User: A proline cradled by the antibody's CDR-H2 loop marks this site on the target, a four helix bundle protein from Xanthomonadales.

The target sequence is: MERSLVYAKSVVWAKSMRLAQLVLLLSRRLPRDERFGIRSQLTRAATSVPSNIAEGWVRESRREKVQFLAIAHGSLAELHTQLLLCCRIQWLDPQETEPAFALADEIGRMLTALRRKWSTSEKAGTEPDPPPPSTRLPASTDE

The starting antibody Fv is: VH: QVQLVQSGAEVKKPGASVKVSCKASGYTFTTESIHWVRQAPGQGLEWMGYIHAYFDAIKYNEKFRGKATMTSDTSASTAYMELSSLRSDDTAVYYCARAKRDSLAFAYWGQGTTVTVSS VL: DIVMTQSPSTLSASVGDRVTITCKASQDIIFLLAWYQQKPGKAPKLLISDATTLQSGVPSRFSGSGSGTEFTLTISSLQPDDFATYFCQQSYDGPMTFGQGTKLEIK

The two are predicted to dock like this:
């Protein structure tokens, strides 16, 4: 009997779990009076990404898969925005956030590719997906 | 390919200062921190701090606050570390380093700059 | 500051041996641990990031394990090129700190 954790073998799910772990650790650095504000929002967005990836992976129809991947992508954009704000107001140490930004950018590109791939047979006669939002600092990748 | 190239070795008298440079290439300089790490002769490695140009953020290991001053020139893709009021126990190899993109581990190192302080 | 303690300080081994170096953190650092190799006159070289992730270009005979407070670097079959000093480093909290080093000498 095969285990039913097929999403656990996917690279995008594994990276999103690592991102969530890093963000949960980062959230501990936020001011204590933000427990019900940005800290709560960060932790919710961070855990939503891998949760919705896993949900999409186990759904049978391509339409449902794409829907859950879109939800995951939205949570990723929310998370990215909140991390960036925290760095700009110096609630988080920018150096400590670098791996989270790198993972978020990579996961965003993977979600875009997967959503397009799973939409291709459904897109006979439909418009393409919109471009993904920016998911990283103004920077190039390593050459 | 990411490269970090440091300025050459320095010999200084006690009381002087020295400024070590670290020129980065192969990536967008402002988006990744440059860290400084020292290694005294026969000793282990000590993290000195970092500078992050995009956020204009600098953090020092408290051991080196007041001794080291970190700056950068984004137009030259170069980080600098100045050591002031040199003493003989400042004799060491000084490295610049950058983390790999998806962790805090230092995947990229400069070749090191030997600073020797002797009377 | 988080203290990283390596053992042994010096290790002598023969080509082909399985070698293990241990690094202990003074507090829980989760998985935020790296391993470096350093040869005389050279900058450190990253071997392992995040406790277990092998850096590209590093031979597969190197592996890392552990989490929390205790971590291990293993070389499964020692080669002549592997004599060097090895350092662990935490990036979890406070100033980043390195272990004191383990000098690996090949008999």
């Amino acid at each position: 009997m095969e285990r039913s954790l097929v999403y656990a073998k996917s690279v995008v799910w594994a990276k999103s779990m690592r991102l969530a772990q890093l963000v949960l650790l980062l959230s501990r650095r936020l001011p204590r009076d933000e427990r019900f504000g940005i800290r709560s929002q960060l932790t919710r967005a961070a855990t939503s990404v891998p949760s919705n990836i896993a949900e999409g992976w186990v759904r049978e129809s391509r339409r449902e898969k794409v829907q859950f991947l879109a939800i995951a992508h939205g949570s990723l954009a929310e998370l990215h925005t909140q991390l960036l704000l925290c760095c700009r107001i110096q609630w988080l140490d920018p150096q400590e956030t670098e791996p989270a930004f790198a993972l978020a950018d990579e996961i965003g590109r993977m979600l875009t590719a997967l959503r397009r791939k799973w939409s291709t047979s459904e897109k006979a006669g439909t418009e393409p997906d919109p471009p993904p939002p920016s998911t990283r600092l103004p920077a190039s990748t390593d050459e | 390919q990411v490269q970090l190239v440091q300025s050459g070795a320095e010999v200084k008298k006690p009381g002087a200062s020295v400024k070590v440079s670290c020129k980065a290439s192969g990536y967008t300089f402002t988006t990744e921190s440059i860290h400084w790490v020292r290694q005294a002769p026969g000793q282990g490695l000590e993290w000195m701090g970092y500078i992050h140009a995009y956020f204009d953020a600098i953090k020092y290991n408290e051991k080196f606050r007041g001794k080291a001053t970190m700056t950068s020139d984004t137009s030259a893709s170069t980080a600098y570390m100045e050591l002031s009021s040199l003493r003989s126990d400042d004799t060491a190899v000084y490295y610049c380093a950058r983390a790999k993109r998806d962790s805090l581990a230092f995947a990229y190192w400069g070749q090191g700059t030997t600073v020797t302080v002797s009377s | 500051d988080i203290v990283m303690t390596q053992s042994p300080s010096t290790l002598s081994a023969s080509v082909g041996d399985r070698v293990t170096i241990t690094c202990k953190a003074s507090q829980d650092i989760i998985f935020l641990l790296a391993w470096y190799q350093q040869k005389p006159g050279k900058a450190p070289k990253l071997l392992i990031s995040d406790a277990t992730t092998l850096q590209s270009g590093v031979p597969s005979r190197f592996s890392g394990s552990g989490s929390g407070t205790e971590f291990t670097l293993t070389i499964s079959s020692l080669q002549p090129d592997d004599f060097a000093t090895y350092f662990c480093q935490q990036s979890y909290d406070g100033p980043m700190t390195f272990g004191q080093g383990t000098k690996l000498e090949i008999k």

How do they meet?

Reply: That proline is target P94, with numbering sequential along each chain rather than by an antibody scheme. The heavy chain covers it, the neighbouring acidic helix and the target's tail, while the light chain meets the helix spanning target R18 to R29. All structures and outcomes here come from computation, and none has been checked by experiment.

User: What does heavy-chain R101A + light-chain D93S do?

Reply: The predicted effect is strongly negative. In the parent sequence, meaning the best design so far, heavy-chain R101 rests against target A102 and D142, and light-chain D93 forms a salt bridge with target R29. The variant cannot be placed reliably on the target, and neither substitution can be blamed alone.

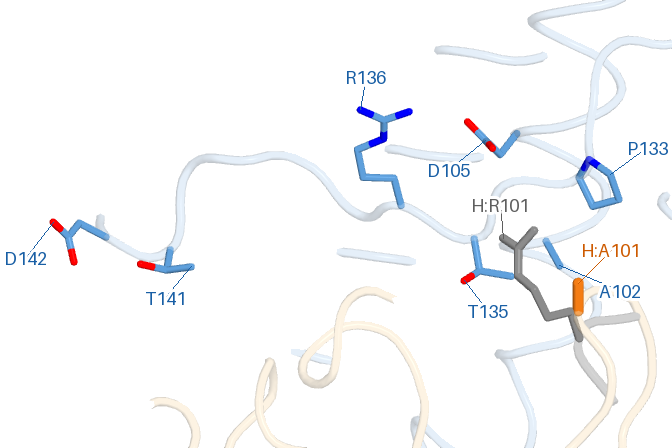
Heavy-chain R101A is shown with the old side chain gray, the new one orange, and target residues including A102, R136 and D142 blue. These views use one predicted model apiece and draw its polar contacts as dashes; the text counts only contacts that most of the models share.

User: And heavy-chain F55V + R98G?

Reply: This pair also has a strongly negative predicted effect. Heavy-chain F55 nestles among target L84, C87, R88, P94 and L137, while heavy-chain R98 pairs with target D142. Shrinking the ring and removing the charge could both matter, but the variant has no dependable docked structure to inspect.

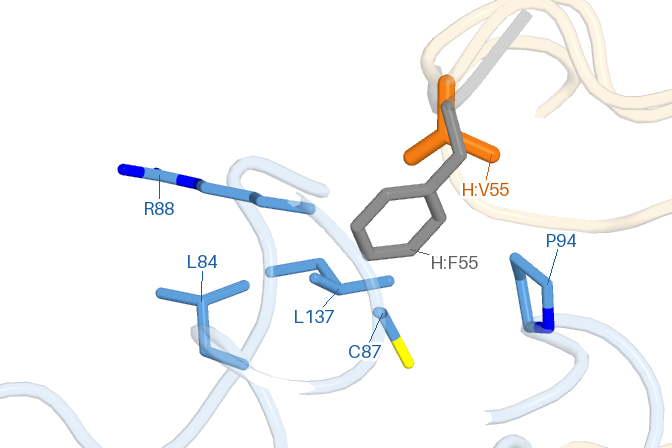
Heavy-chain F55V is laid onto the parent's pose beside target L84, C87, R88, P94 and L137.

User: How does heavy-chain T31K fare?

Reply: Its predicted effect is neutral, so the parent sequence stays. Threonine lies against target P138 and A139, whereas lysine only grazes target E98. Those tail contacts appear dispensable here.

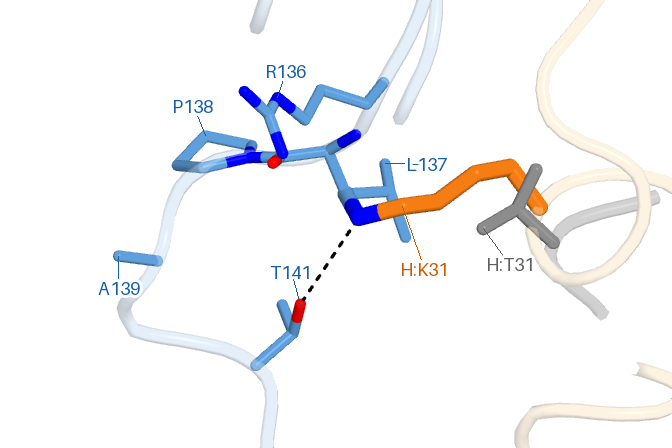
Heavy-chain T31K appears near target L137, P138 and A139.

User: What about heavy-chain E32Y?

Reply: The predicted effect is positive, and this becomes the parent sequence. Glutamate sits close to the like charge of target E98, and tyrosine instead leans on that residue, plausibly relieving repulsion. Elsewhere, heavy-chain R101 gains a salt bridge to target E106, while heavy-chain R98 loses its bridge to target D142.

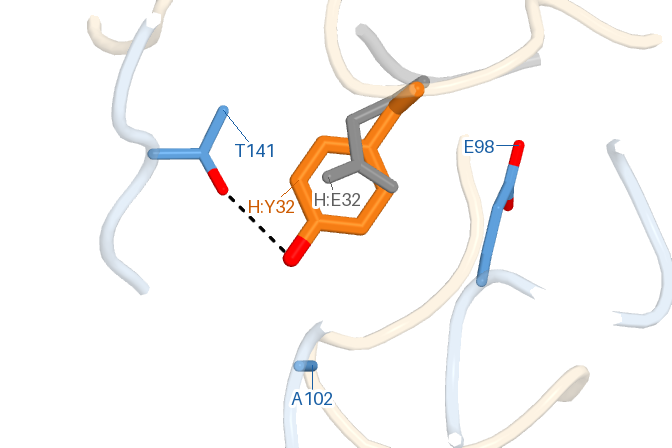
Heavy-chain E32Y is drawn with target E98, A102 and T141.

User: What comes of heavy-chain K100A + light-chain G94L?

Reply: Together they have a positive predicted effect, and both are carried forward. The lysine only brushes target E143, and alanine makes no lasting contact. The leucine just reaches target D93 and Q95, where glycine has no stable contact. Such faint contacts do not explain the gain or show which substitution supplies it.

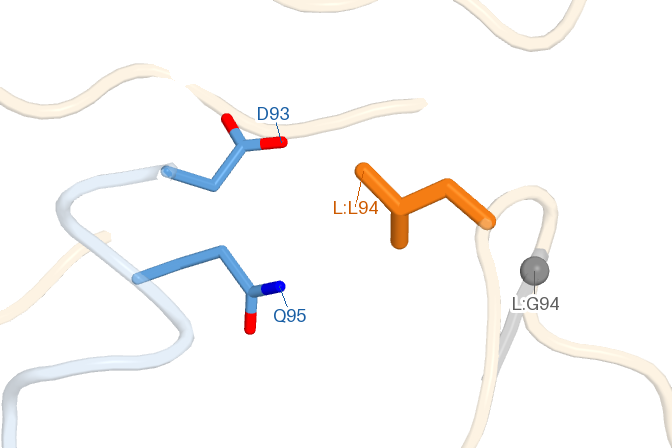
Light-chain G94L is shown beside target D93 and Q95.

User: And heavy-chain R101Y + L104I?

Reply: The predicted effect is neutral, and neither is kept. Tyrosine trades arginine's salt bridge with target E106 for hydrogen bonds to E106 and the A102 backbone, plus packing along that helix. Isoleucine touches target E96 and P99, as leucine does. The pair could conceal opposing effects.

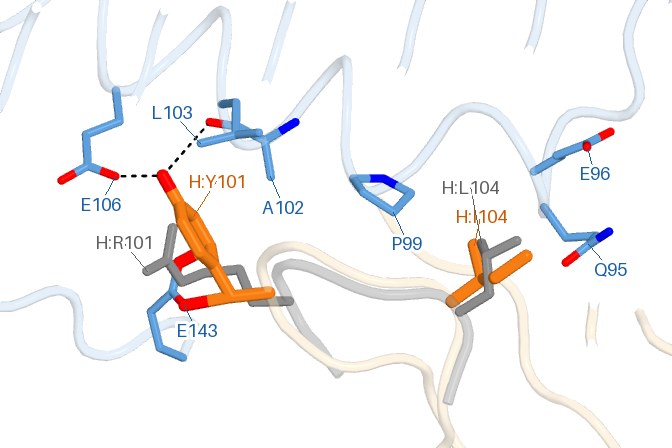
Heavy-chain R101Y + L104I appears with target E96, P99, A102, L103 and E106.

User: What happens with heavy-chain Y32R?

Reply: Here the predicted effect is positive, so arginine enters the parent sequence. It keeps tyrosine's contact with target E98 and adds a salt bridge to target D142. A long, positively charged side chain probably suits this space between acidic helix and acidic tail.

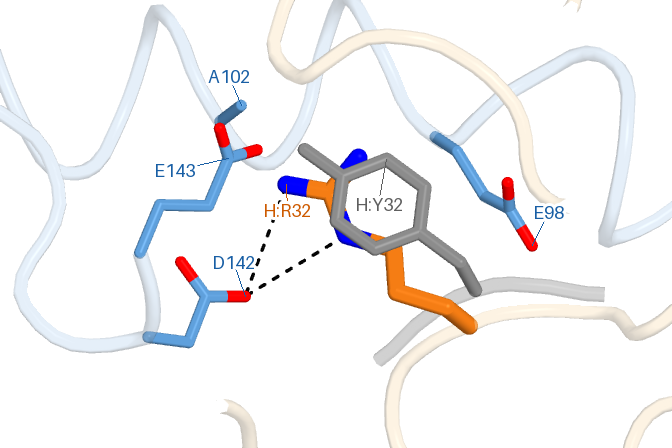
Heavy-chain Y32R is shown among target E98, D142 and E143.

User: How about heavy-chain Y50P + Y108Q?

Reply: The predicted effect is negative, and by a large margin. Heavy-chain Y50 hydrogen-bonds to target D93 and lies against both it and Q95, while proline retains only the Q95 contact. Heavy-chain position 108 has no consistent contact before or after. The lost hydrogen bond or proline's backbone constraint may be responsible, but the trial does not separate the substitutions.

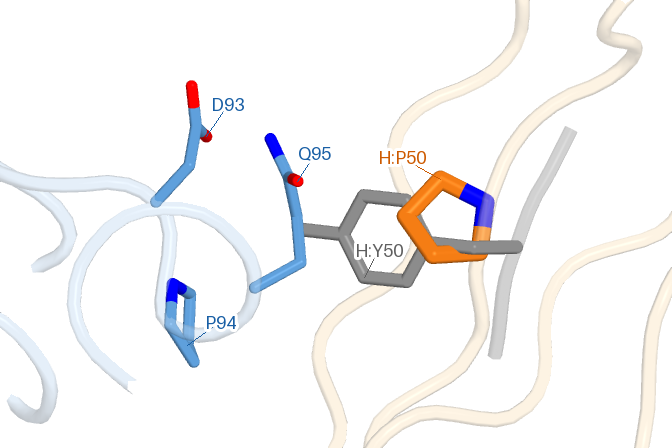
Heavy-chain Y50P is drawn beside target D93, P94 and Q95.

User: What does heavy-chain R32H do?

Reply: It has a negative predicted effect, so arginine stays. Histidine still meets target E98 but lacks the salt bridge to target D142. Being shorter and mostly uncharged, it presumably cannot engage the tail as arginine does.

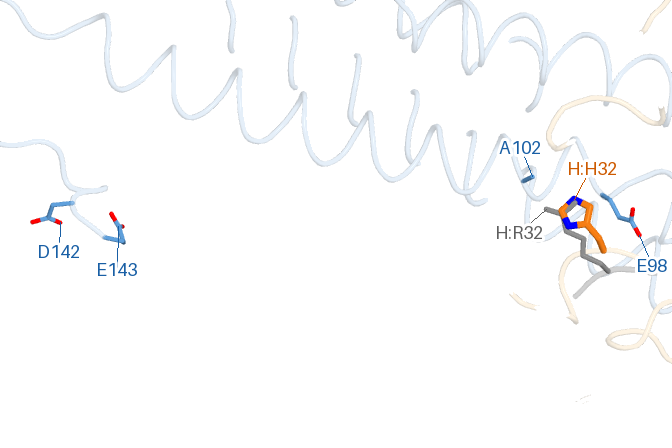
Heavy-chain R32H appears with target E98, D142 and E143.

User: And heavy-chain A57S?

Reply: Neutral is the prediction, and alanine is retained. Both small side chains sit against target P94, and the added hydroxyl makes no new contact.

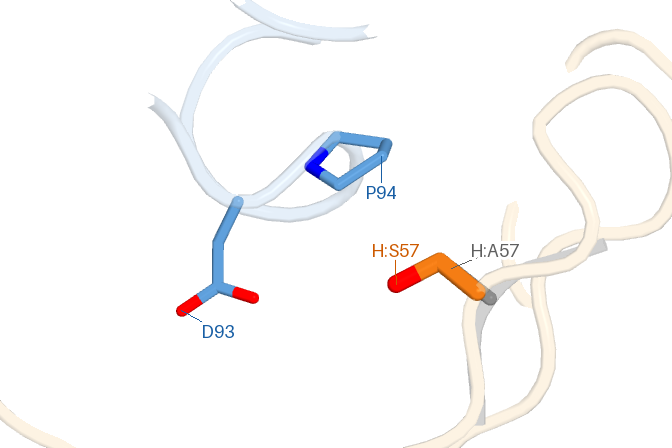
Heavy-chain A57S is shown next to target D93 and P94.

User: What is the result of heavy-chain R101A + light-chain D93P?

Reply: The predicted effect is strongly negative. The salt bridges from heavy-chain R101 to target E106 and from light-chain D93 to target R29 give way to glancing contacts, and the binder shifts. Heavy-chain D102 also ends up near the like charge of target E106. As in the first trial, both positions change together, so their shares are unknown.

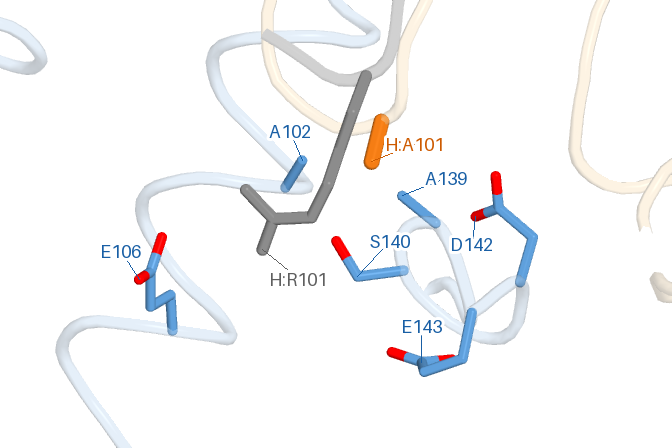
Heavy-chain R101A is drawn with target A102, E106, S140 and D142.

User: What about heavy-chain L104I alone?

Reply: On its own, its predicted effect is negative. Both isomers touch target E96 and P99, so the local contacts do not explain it. Farther away, heavy-chain F55 loses target R88 and light-chain F31 loses target R18, perhaps because isoleucine's branching alters the fit. Heavy-chain R101Y may offset this cost in the earlier pair, though the parent sequence differs.

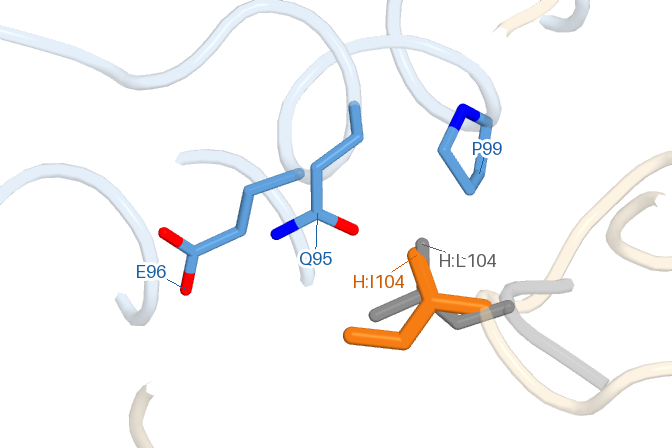
Heavy-chain L104I appears beside target Q95, E96 and P99.

User: And heavy-chain L104H?

Reply: Again the predicted effect is negative. Histidine keeps leucine's contacts with target E96 and P99 and adds a hydrogen bond to the E96 backbone. That bond may not repay the cost of burying a polar ring.

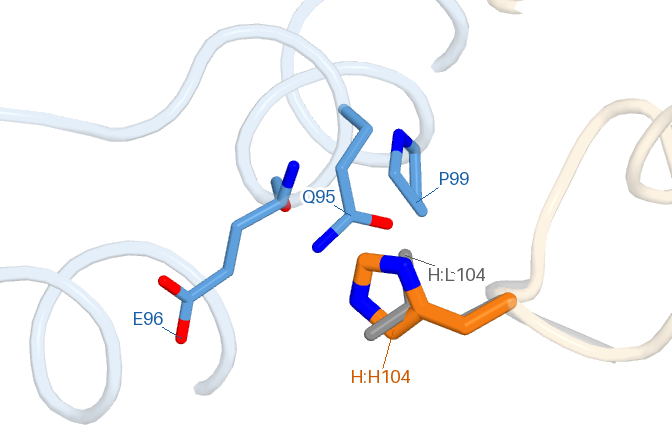
Heavy-chain L104H is shown with target Q95, E96 and P99.

User: How does heavy-chain H35F + Y50W turn out?

Reply: This trial's predicted effect is negative. Phenylalanine meets target Q95 as histidine does, and tryptophan still covers target D93 and Q95, but tyrosine's hydrogen bond to target D93 disappears. This polar patch may prefer well-placed polar partners to extra bulk, although neither substitution is tried alone.

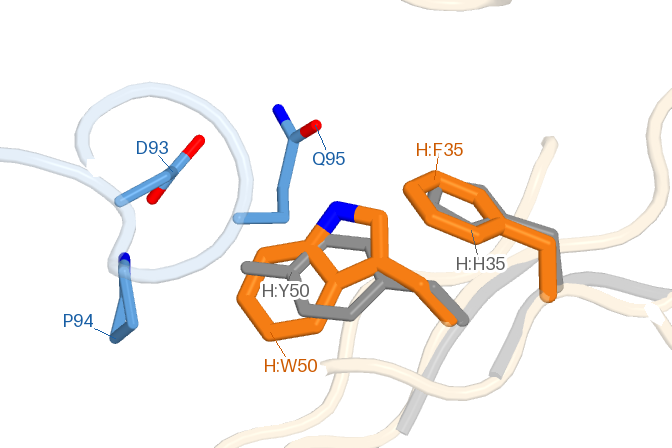
Heavy-chain H35F + Y50W is drawn near target D93, P94 and Q95.

User: What about heavy-chain R32H + L104W?

Reply: The predicted effect is negative, leaving the parent sequence unchanged. Tryptophan keeps leucine's contacts, reaches target L22 and L25, and hydrogen-bonds to the target E96 backbone, while histidine gives up the bridge to target D142. Since heavy-chain R32H is negative alone, tryptophan's own effect is unclear, but its extra contacts do not rescue the pair.

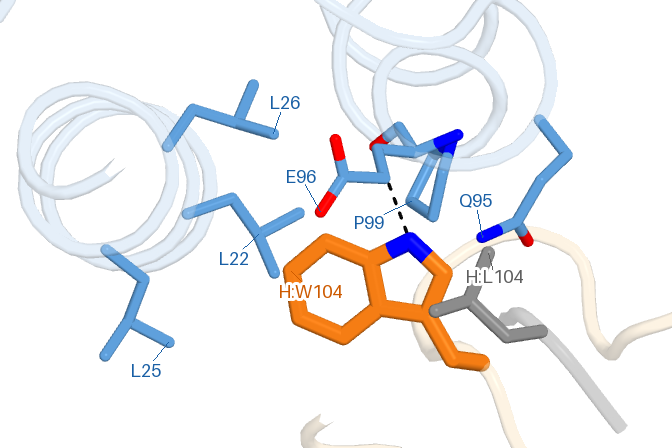
Heavy-chain L104W appears among target L22, L25, E96 and P99.

User: And light-chain L32F?

Reply: The predicted effect is positive, and the substitution is kept. Leucine makes no sustained contact, whereas phenylalanine reaches target L25, probably extending the hydrophobic cover from light-chain I30 and F31. Contacts also appear at the tail, where heavy-chain T28 hydrogen-bonds to target D142 and heavy-chain T31 engages target P138 and A139.

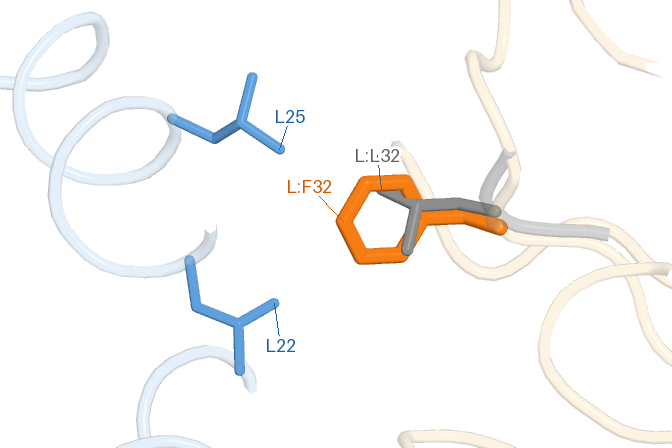
Light-chain L32F is shown beside target L22 and L25.

User: Which design is best overall?

Reply: The one carrying heavy-chain E32R + K100A and light-chain L32F + G94L. Relative to the start, the predicted effect is strongly positive, and the interface is modelled with confidence.

Its sequence is: VH: QVQLVQSGAEVKKPGASVKVSCKASGYTFTTRSIHWVRQAPGQGLEWMGYIHAYFDAIKYNEKFRGKATMTSDTSASTAYMELSSLRSDDTAVYYCARAARDSLAFAYWGQGTTVTVSS VL: DIVMTQSPSTLSASVGDRVTITCKASQDIIFFLAWYQQKPGKAPKLLISDATTLQSGVPSRFSGSGSGTEFTLTISSLQPDDFATYFCQQSYDLPMTFGQGTKLEIK

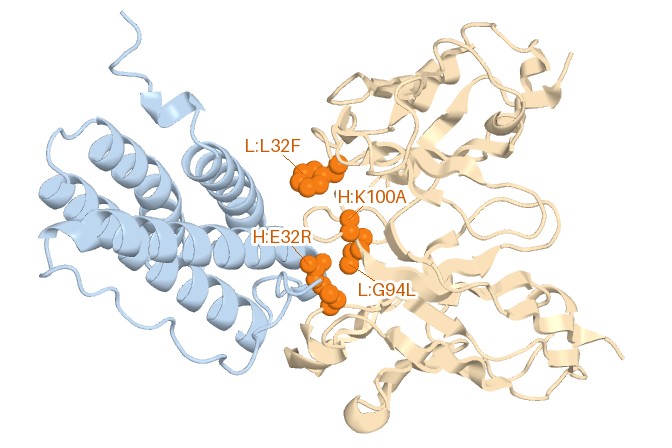
The whole final complex shows the target pale blue, the binder pale orange, and side chains that differ from the start as orange spheres.

User: What does this target want from a binder?

Reply: The predictions favor a long, positive side chain at heavy-chain position 32, against target E98 and within reach of the acidic tail. In the final model that arginine pairs with target E143 rather than D142, so its exact partner is less certain. They also favor an aromatic ring at light-chain position 32 over target L25, and leucine at heavy-chain position 104 against target E96 and P99. Alanine or serine fits at heavy-chain position 57.

On evidence from paired substitutions only, they favor keeping aromatic heavy-chain F55 beside target P94, the hydrogen bond from heavy-chain Y50 to target D93, and acidic light-chain D93 opposite target R29. Heavy-chain position 101 seems to want a side chain that reaches target E106, such as arginine or possibly tyrosine. Heavy-chain A100 and light-chain L94 are supported as a pair.

The predictions argue against an acid facing target E98, against stripping those large or charged side chains, and against isoleucine or histidine at heavy-chain position 104, where even an added hydrogen bond does not make a better design.